# Reading a nanobody interface, mutation by mutation

The target is 2-iminobutanoate/2-iminopropanoate deaminase, an enzyme that breaks down reactive intermediates of amino acid metabolism.

Target sequence: MSPKRIISTPLAPQPIGPYSQAVQVGNTVYLSGQIGMNVRTNEMVTGPIRDEAQQAFTNMKAVVEASGAKMSDVVKVNIFIRNFNDFPAINDVMKEFFQSPFPARSTVGVAELPKNARVEIESIVVIE

The binder is a nanobody of 119 residues, starting from: EVQLVESGGGLVQAGGSLRLFCAASGFTSSESIDAWLRQAPGKRREWVALITDTGIINYAKSVKDRFTISRDNAKNTVSLQMNSLKPEDTAIYFCAKFKITKGTVTVSWGQGTQVTVSS

Co-folded model of the target and the binder:
């Protein structure tokens, strides 16, 4: 049984509650959801949804890399959105962070997200 | 290119205090995070304190309320005041500057300075 490894990086928003940025057990890393919060200002990115999504993926990438993994090691992405009209823009942003072969993905509409976010992204990483 | 040099490490008794300094040379961007990290024997390197170019400060839970990060922009230095030191604070301490540009992060590291806390 592999012990839990707590992943923490200054390059993603710090937890404000009872959670970690990511937890690794064995070769699998479970990442907390990331919203489009700018780590330098502690403020949500406003304006076009593309900018908010780009920040959310940037935060997730920082945590992936802090675990010692690469974005190509992401095997699953769950995307939570408040409005499916934003899906095409979010999808375009995801293409900037991933290359084929792409991770498995679910996209789900939700009523609300923390800090009035329009998108939240969580992922699972497997390190060979 | 930014170069970083740490100083102020040494041996200190438990309960004591120590102040580390990180001097930066070279051009620095306004979109950056300055941080202190540490690596204890047999452990992974972990961050302990950060200060952003906009003045946001965060601490790792293990050092909160004991360590204080500060920045002197005129001298281009970042310091770490470490109070109430414990043997488990023994580590090599590194300063780092992270530049963040649209999903890309580049990092400059110092060489590290040893802090040893005796019981």
């Amino acid at each position: 049984m592999s012990p839990k490894r707590i992943i923490s990086t200054p390059l993603a928003p710090q937890p404000i509650g009872p959670y970690s940025q990511a937890v690794q057990v064995g070769n699998t890393v479970y990442l907390s959801g990331q919203i489009g919060m700018n780590v330098r200002t502690n403020e949500m990115v406003t304006g076009p949804i593309r900018d908010e999504a780009q920040q959310a993926f940037t935060n997730m990438k920082a945590v992936v890399e802090a675990s010692g993994a690469k974005m190509s090691d992401v095997v699953k992405v769950n995307i939570f959105i408040r409005n499916f009209n934003d899906f095409p823009a979010i999808n375009d942003v995801m293409k900037e962070f991933f290359q084929s072969p792409f991770p498995a993905r679910s996209t789900v509409g939700v009523a609300e997200l923390p800090k009035n976010a329009r998108v939240e992204i969580e992922s699972i990483v497997v390190i060979e | 290119e930014v170069q970083l040099v740490e100083s102020g490490g040494g041996l200190v008794q438990a309960g004591g205090s120590l102040r580390l300094f990180c001097a930066a040379s070279g051009f620095t961007s306004s979109e950056s995070i300055d941080a202190w990290l540490r690596q204890a024997p047999g452990k992974r390197r972990e961050w302990v304190a950060l200060i952003t170019d906009t003045g946001i400060i965060n601490y790792a839970k293990s050092v909160k309320d004991r360590f204080t990060i500060s920045r002197d922009n005129a001298k281009n230095t970042v310091s770490l005041q470490m109070n109430s030191l414990k043997p488990e604070d023994t580590a090599i301490y590194f300063c780092a500057k992270f530049k963040i540009t649209k999903g890309t992060v580049t990092v400059s590291w110092g060489q590290g300075t040893q802090v040893t806390v005796s019981s």

The site on the target takes in R5 on a strand, a loop carrying S8, T9, P10, L11 and Q14, another loop from V39 to N42, and the helical residues Q54, T58, K61, E65, E96 and F97. Numbering runs sequentially along each chain, with no antibody scheme.

All structures and binding effects here are computed predictions, not experimental findings. Each round mutates the parent sequence, meaning the best design so far, and is judged against it.

## Round 1: E31I, T52Q, D53S

A quick check on E31I, T52Q and D53S: gain, loss, or wash?

Prediction: A large loss, so the parent sequence stays.

All three original residues engage target R40: E31 lies against it, T52 hydrogen-bonds to its backbone, and D53 forms a salt bridge. The mutant cannot be placed reliably. Removing two acids around an arginine is a plausible cause, though the longer Q52 may also fit poorly.

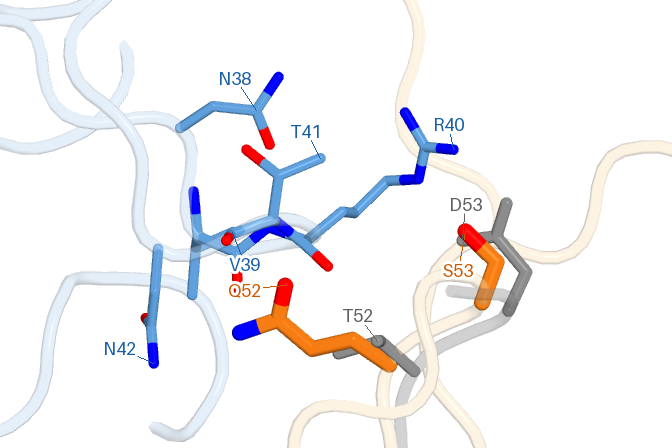
T52Q and D53S are overlaid on the parent's pose near target N38 to N42, with old side chains gray, new ones orange and target residues blue. Throughout, dashed lines are the polar contacts of just the one model drawn; the discussion ignores those that don't recur across predictions.

## Round 2: I56V, F98Y

Suppose we introduce I56V and F98Y. What happens to binding?

Prediction: Binding increases, and both mutations carry forward.

In CDR2, the smaller V56 keeps the contact with target T41 and adds N42. In CDR3, Y98 rests on target P10 and L11, as phenylalanine does, preserving a ring against a nonpolar patch. Either mutation could supply the gain.

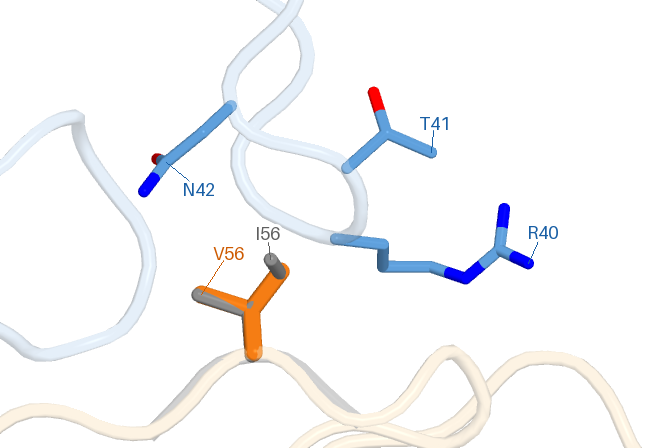
I56V is shown beside target R40, T41 and N42.

## Round 3: S30G, T54V, Y98I

What do S30G, T54V and Y98I do to the strength of the complex?

Prediction: They weaken it greatly and are dropped.

Binder position 30 has no lasting contact either way. V54 trades a hydrogen bond to the target's R40 backbone for packing against R40 and T41, and binder D53 also leans on R40. I98 keeps target L11 but loses P10, while binder V105 loses L11. Poorer coverage of that nonpolar patch may be the cost.

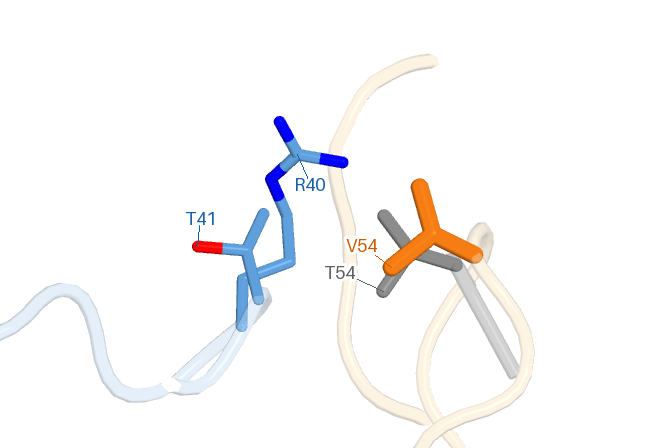
T54V is shown with target R40 and T41.

## Round 4: G103N

Is G103N a gain, a loss, or a wash?

Prediction: A wash, and G103 stays.

In this background, neither glycine nor asparagine at this CDR3 position holds a steady contact with the target, so the added amide appears to have no partner.

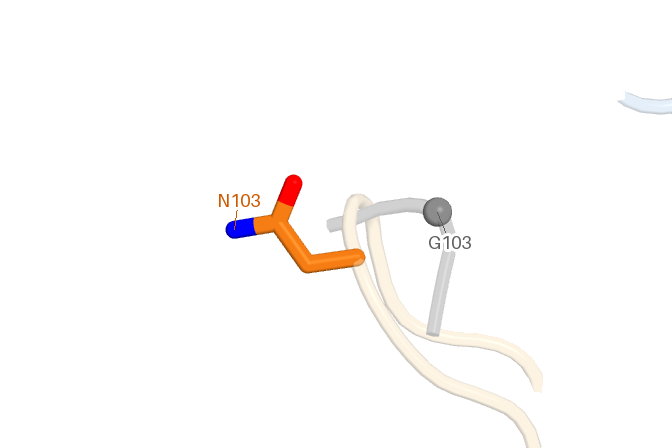
G103N is shown with no target residue near enough to draw.

## Round 5: I33E, Y98F

If we make I33E and Y98F, how does binding respond?

Prediction: It falls sharply, and neither is kept.

In the parent sequence, I33 of CDR1 touches target V39, and Y98 covers target P10 and L11. The mutant has no dependable placement. Since F98 reaches that patch in the starting design, suspicion falls on E33, which would put a charge against a nonpolar side chain.

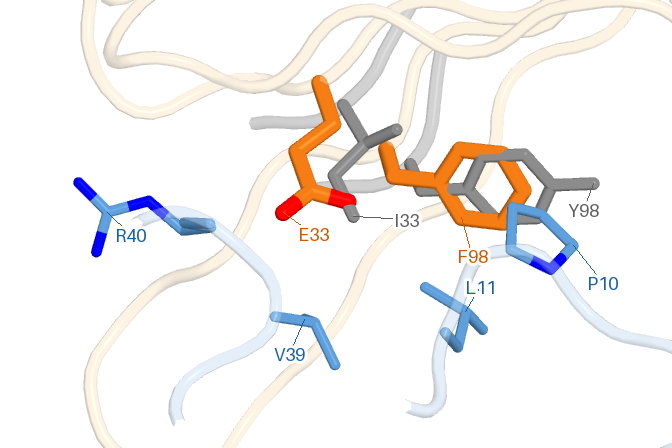
I33E and Y98F are overlaid on the parent's pose near target P10, L11, V39 and R40.

## Round 6: D34T, T52S, V105A

How do D34T, T52S and V105A affect the strength of the complex?

Prediction: Nothing notable changes, and the parent sequence stands.

Binder position 34 makes no steady contact before or after. S52 retains a hydroxyl and the hydrogen bond to the target's R40 backbone, and A105 still reaches target L11. The binder's G103 backbone gains hydrogen bonds to target T58 and K61, without a net benefit.

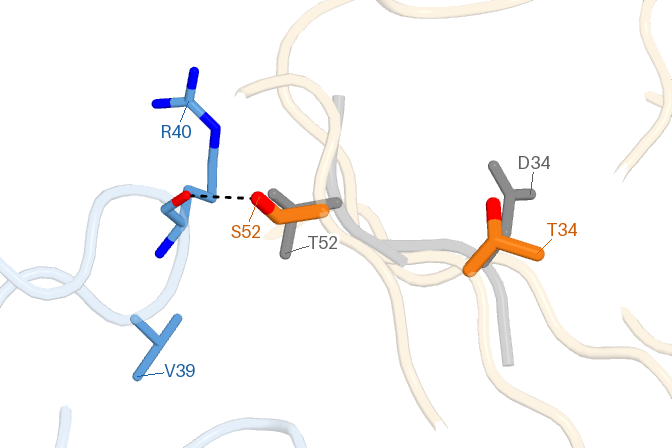
T52S and D34T are shown with target V39 and R40.

## Round 7: S30H, D53E, N58L

Gain, loss, or wash for S30H, D53E and N58L?

Prediction: A heavy loss, so all three are discarded.

In the parent sequence, S30 has no regular partner, D53 pairs with target R40, and N58 lies against target Q14. The mutant's position is too uncertain to assign contacts. Glutamate keeps the charge but lengthens the reach, and leucine removes a polar amide; either might disturb the fit, as might the histidine.

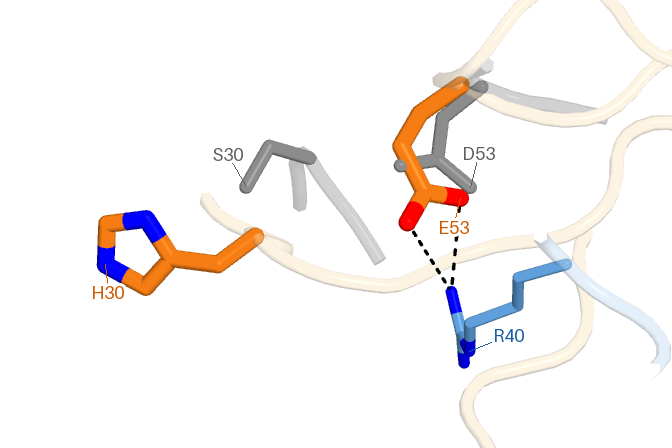
D53E and S30H are shown with target R40.

## Round 8: T54A, V56G

Say we introduce T54A and V56G. Where does binding go?

Prediction: Far down, leaving the parent sequence in place.

A54 touches target T41 but loses the hydrogen bond to the R40 backbone. G56 gives up target T41 and N42 and only grazes R40. New contacts from binder D53 to target R40 and binder G103 to target K61 do not compensate. Trimming both side chains probably leaves CDR2 too little surface, and glycine may loosen the loop.

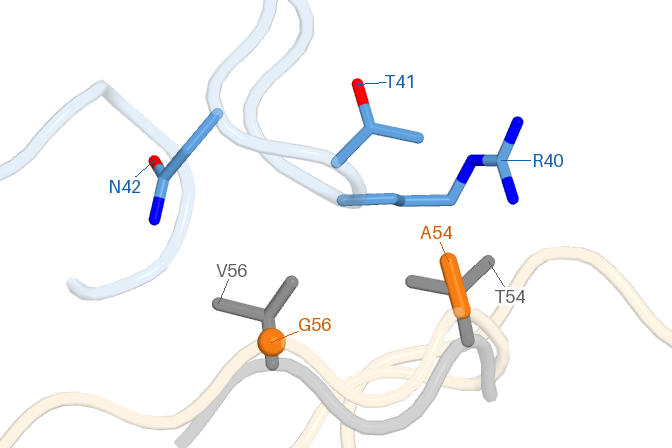
T54A and V56G are shown beside target R40, T41 and N42.

## Round 9: T54V, Y98F, V105S

What do T54V, Y98F and V105S do to the complex?

Prediction: They weaken it and are set aside.

V54 exchanges the bond to the target's R40 backbone for contact with T41, while F98 keeps target P10 and L11. S105 only brushes L11, where valine sits against it. Although the binder's G103 backbone gains bonds to target T58 and K61, a polar serine may be a poor neighbour for that leucine.

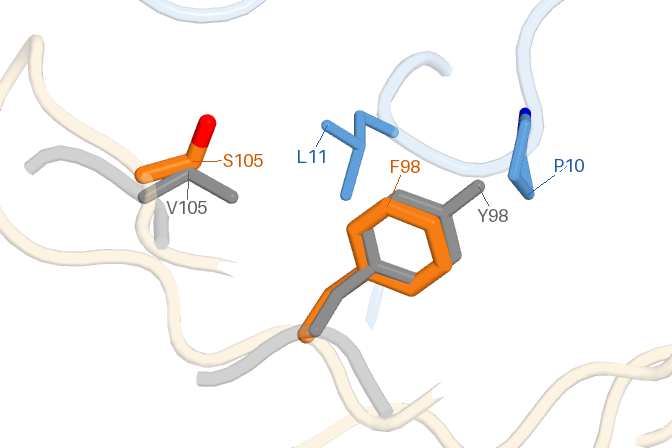
Y98F and V105S are shown with target P10 and L11.

## Round 10: S30G, T54V

Now take S30G with T54V: gain, loss, or wash?

Prediction: A wash, so neither carries forward.

Binder position 30 remains unengaged. V54 again loses the hydrogen bond and touches target T41, while binder E31 gains a salt bridge to target R40. Round 3 differs only by Y98I, so its large predicted loss points to replacing the aromatic ring.

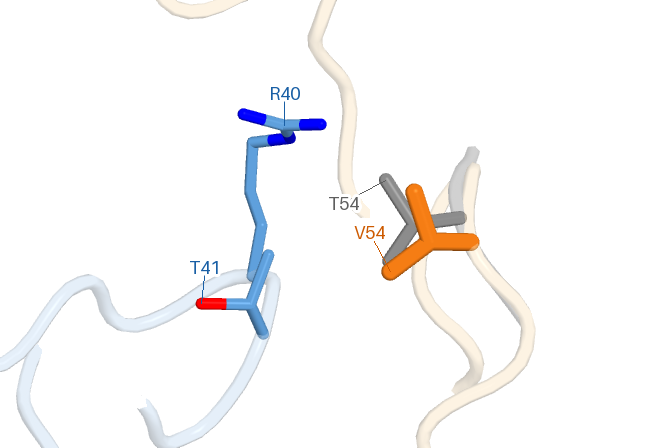
T54V is shown next to target R40 and T41.

## Round 11: D53S, V56A, Y98F

Suppose we make D53S, V56A and Y98F. What happens to binding?

Prediction: It decreases steeply, and the parent sequence holds.

No trustworthy arrangement emerges for the mutant. S53 lacks the charge that pairs with target R40, and A56 offers less surface to target T41 and N42. These seem likelier causes than F98, which retains a ring for target P10 and L11.

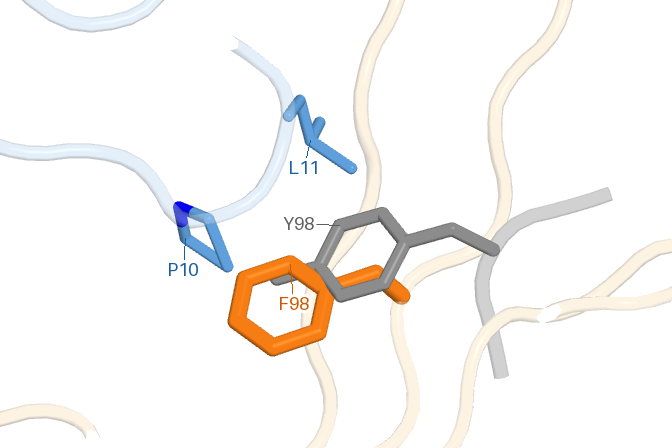
Y98F is shown with target P10 and L11.

## Round 12: E31D

What does E31D do to the strength of the complex?

Prediction: Nothing notable, and E31 stays.

The shorter acid in CDR1 keeps its contact with target R40 and adds a salt bridge. Binder D53 already pairs with that arginine, which may leave little to gain.

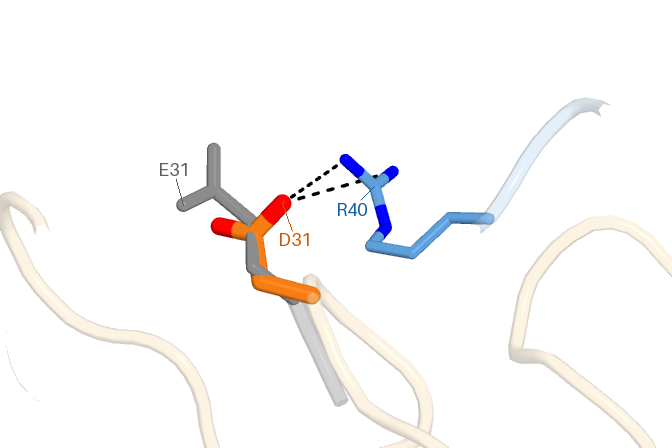
E31D is shown beside target R40.

## Round 13: S32T, I100L, G103N

Are S32T, I100L and G103N a gain, a loss, or a wash?

Prediction: A gain, and all three enter the parent sequence.

Binder position 32 skims target R40 either way, and N103 has no steady partner. I100 lies against target R40 in the parent, whereas L100 meets target L11. That nonpolar pairing may help, particularly as G103N alone changes little, but I100L is not tested separately.

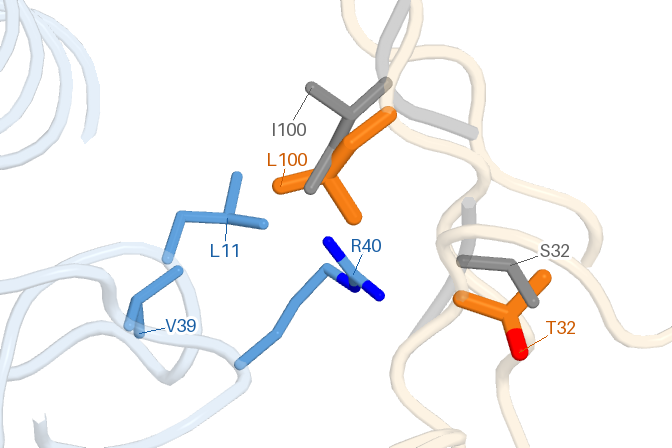
I100L and S32T are shown with target L11, V39 and R40.

## Round 14: L50Q, T52D

If we introduce L50Q and T52D, what becomes of binding?

Prediction: It drops a long way, and both are rejected.

In the parent sequence, L50 touches target P10, and T52 hydrogen-bonds to the target's R40 backbone. The mutant's binding geometry is unresolved. Glutamine would bring polarity to a nonpolar contact, and a charged aspartate cannot donate a hydrogen bond as threonine or serine can. Either could be responsible.

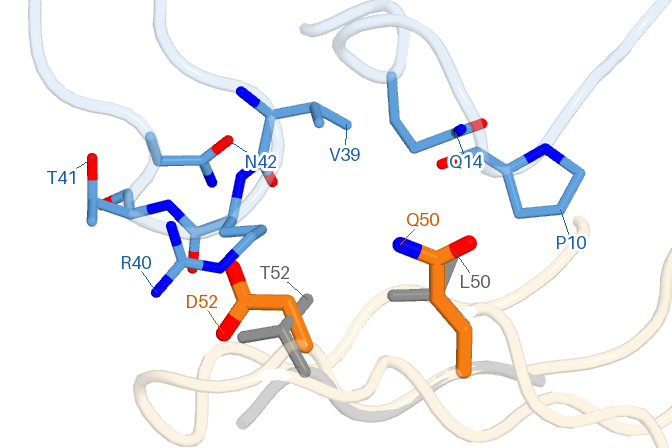
L50Q and T52D are overlaid on the parent's pose near target P10, Q14 and V39 to N42.

## Round 15: V105A

What does V105A alone do to the complex?

Prediction: It strengthens it and is kept.

Alanine preserves the contact with target L11. Elsewhere in CDR3, L100, K102 and N103 gain contacts with target R40, Q54 and F97, respectively. The smaller side chain may let the loop settle differently. The same mutation is part of a wash in round 6, so its value seems to depend on its company.

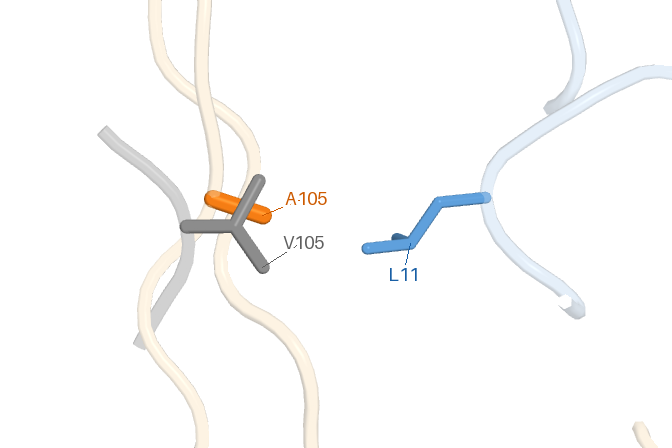
V105A is shown beside target L11.

## Round 16: T101I, T104D

A quick check on T101I and T104D: gain, loss, or wash?

Prediction: A gain, and both carry forward.

Binder position 101 has no lasting contact in either form. T104 scarcely reaches target K61, but D104 forms a salt bridge with it, despite the like charge of target E65 nearby. Binder N103 takes up target Q54 as binder K102 lets go, and hydrogen-bonds to target T58 and E96. The salt bridge may anchor the loop, though I101 could also shape it.

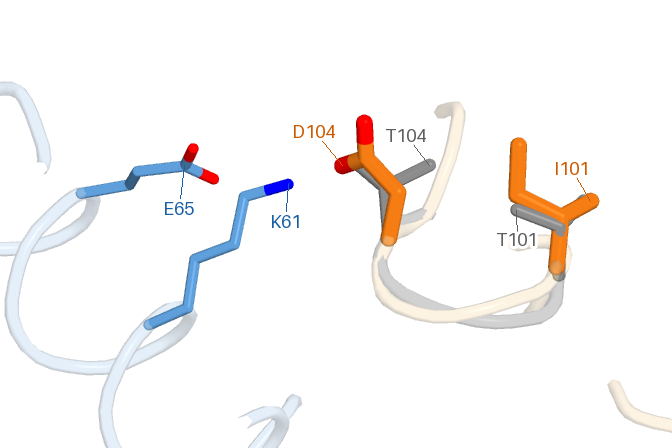
T104D and T101I are shown with target K61 and E65.

## What does this target want from a binder?

The best design comes from round 16. It carries S32T, I56V, F98Y, I100L, T101I, G103N, T104D and V105A, has a confidently modelled interface, and is predicted to bind far better than the start.

Final sequence: EVQLVESGGGLVQAGGSLRLFCAASGFTSSETIDAWLRQAPGKRREWVALITDTGVINYAKSVKDRFTISRDNAKNTVSLQMNSLKPEDTAIYFCAKYKLIKNDATVSWGQGTQVTVSS

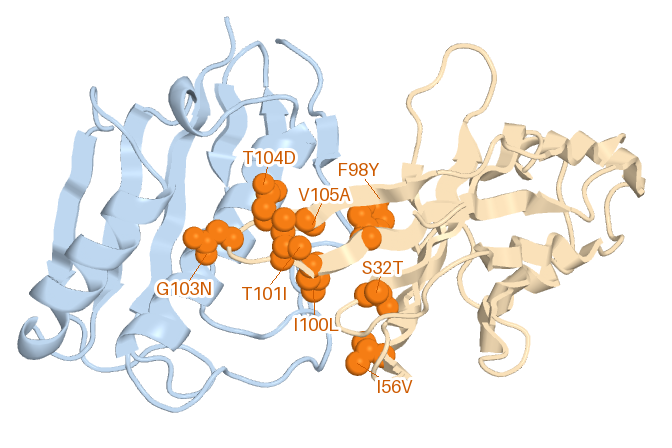
The final complex shows the target in pale blue and the binder in pale orange, with side chains that differ from the start as orange spheres.

Around target P10 and L11, the predictions favor nonpolar cover from binder I33, L50, an aromatic ring at 98 and a small alanine at 105. Binder W47 also lies along this loop but is never varied.

Around target R40 and T41, they favor keeping binder D53, a small hydroxyl side chain at 52 and valine at 56, with L100 alongside. Binder position 31 accepts either acid, and 54 tolerates valine as well as threonine. At the helices, the favored design pairs D104 with target K61 and gives N103 polar partners, which it finds only after other mutations.

The predictions argue against isoleucine at binder position 98. With less certainty, because the mutations come in groups, they also discourage charge at 33 or 52, polar residues at 50 or 105, replacing D53 or N58, and shrinking 56 below valine.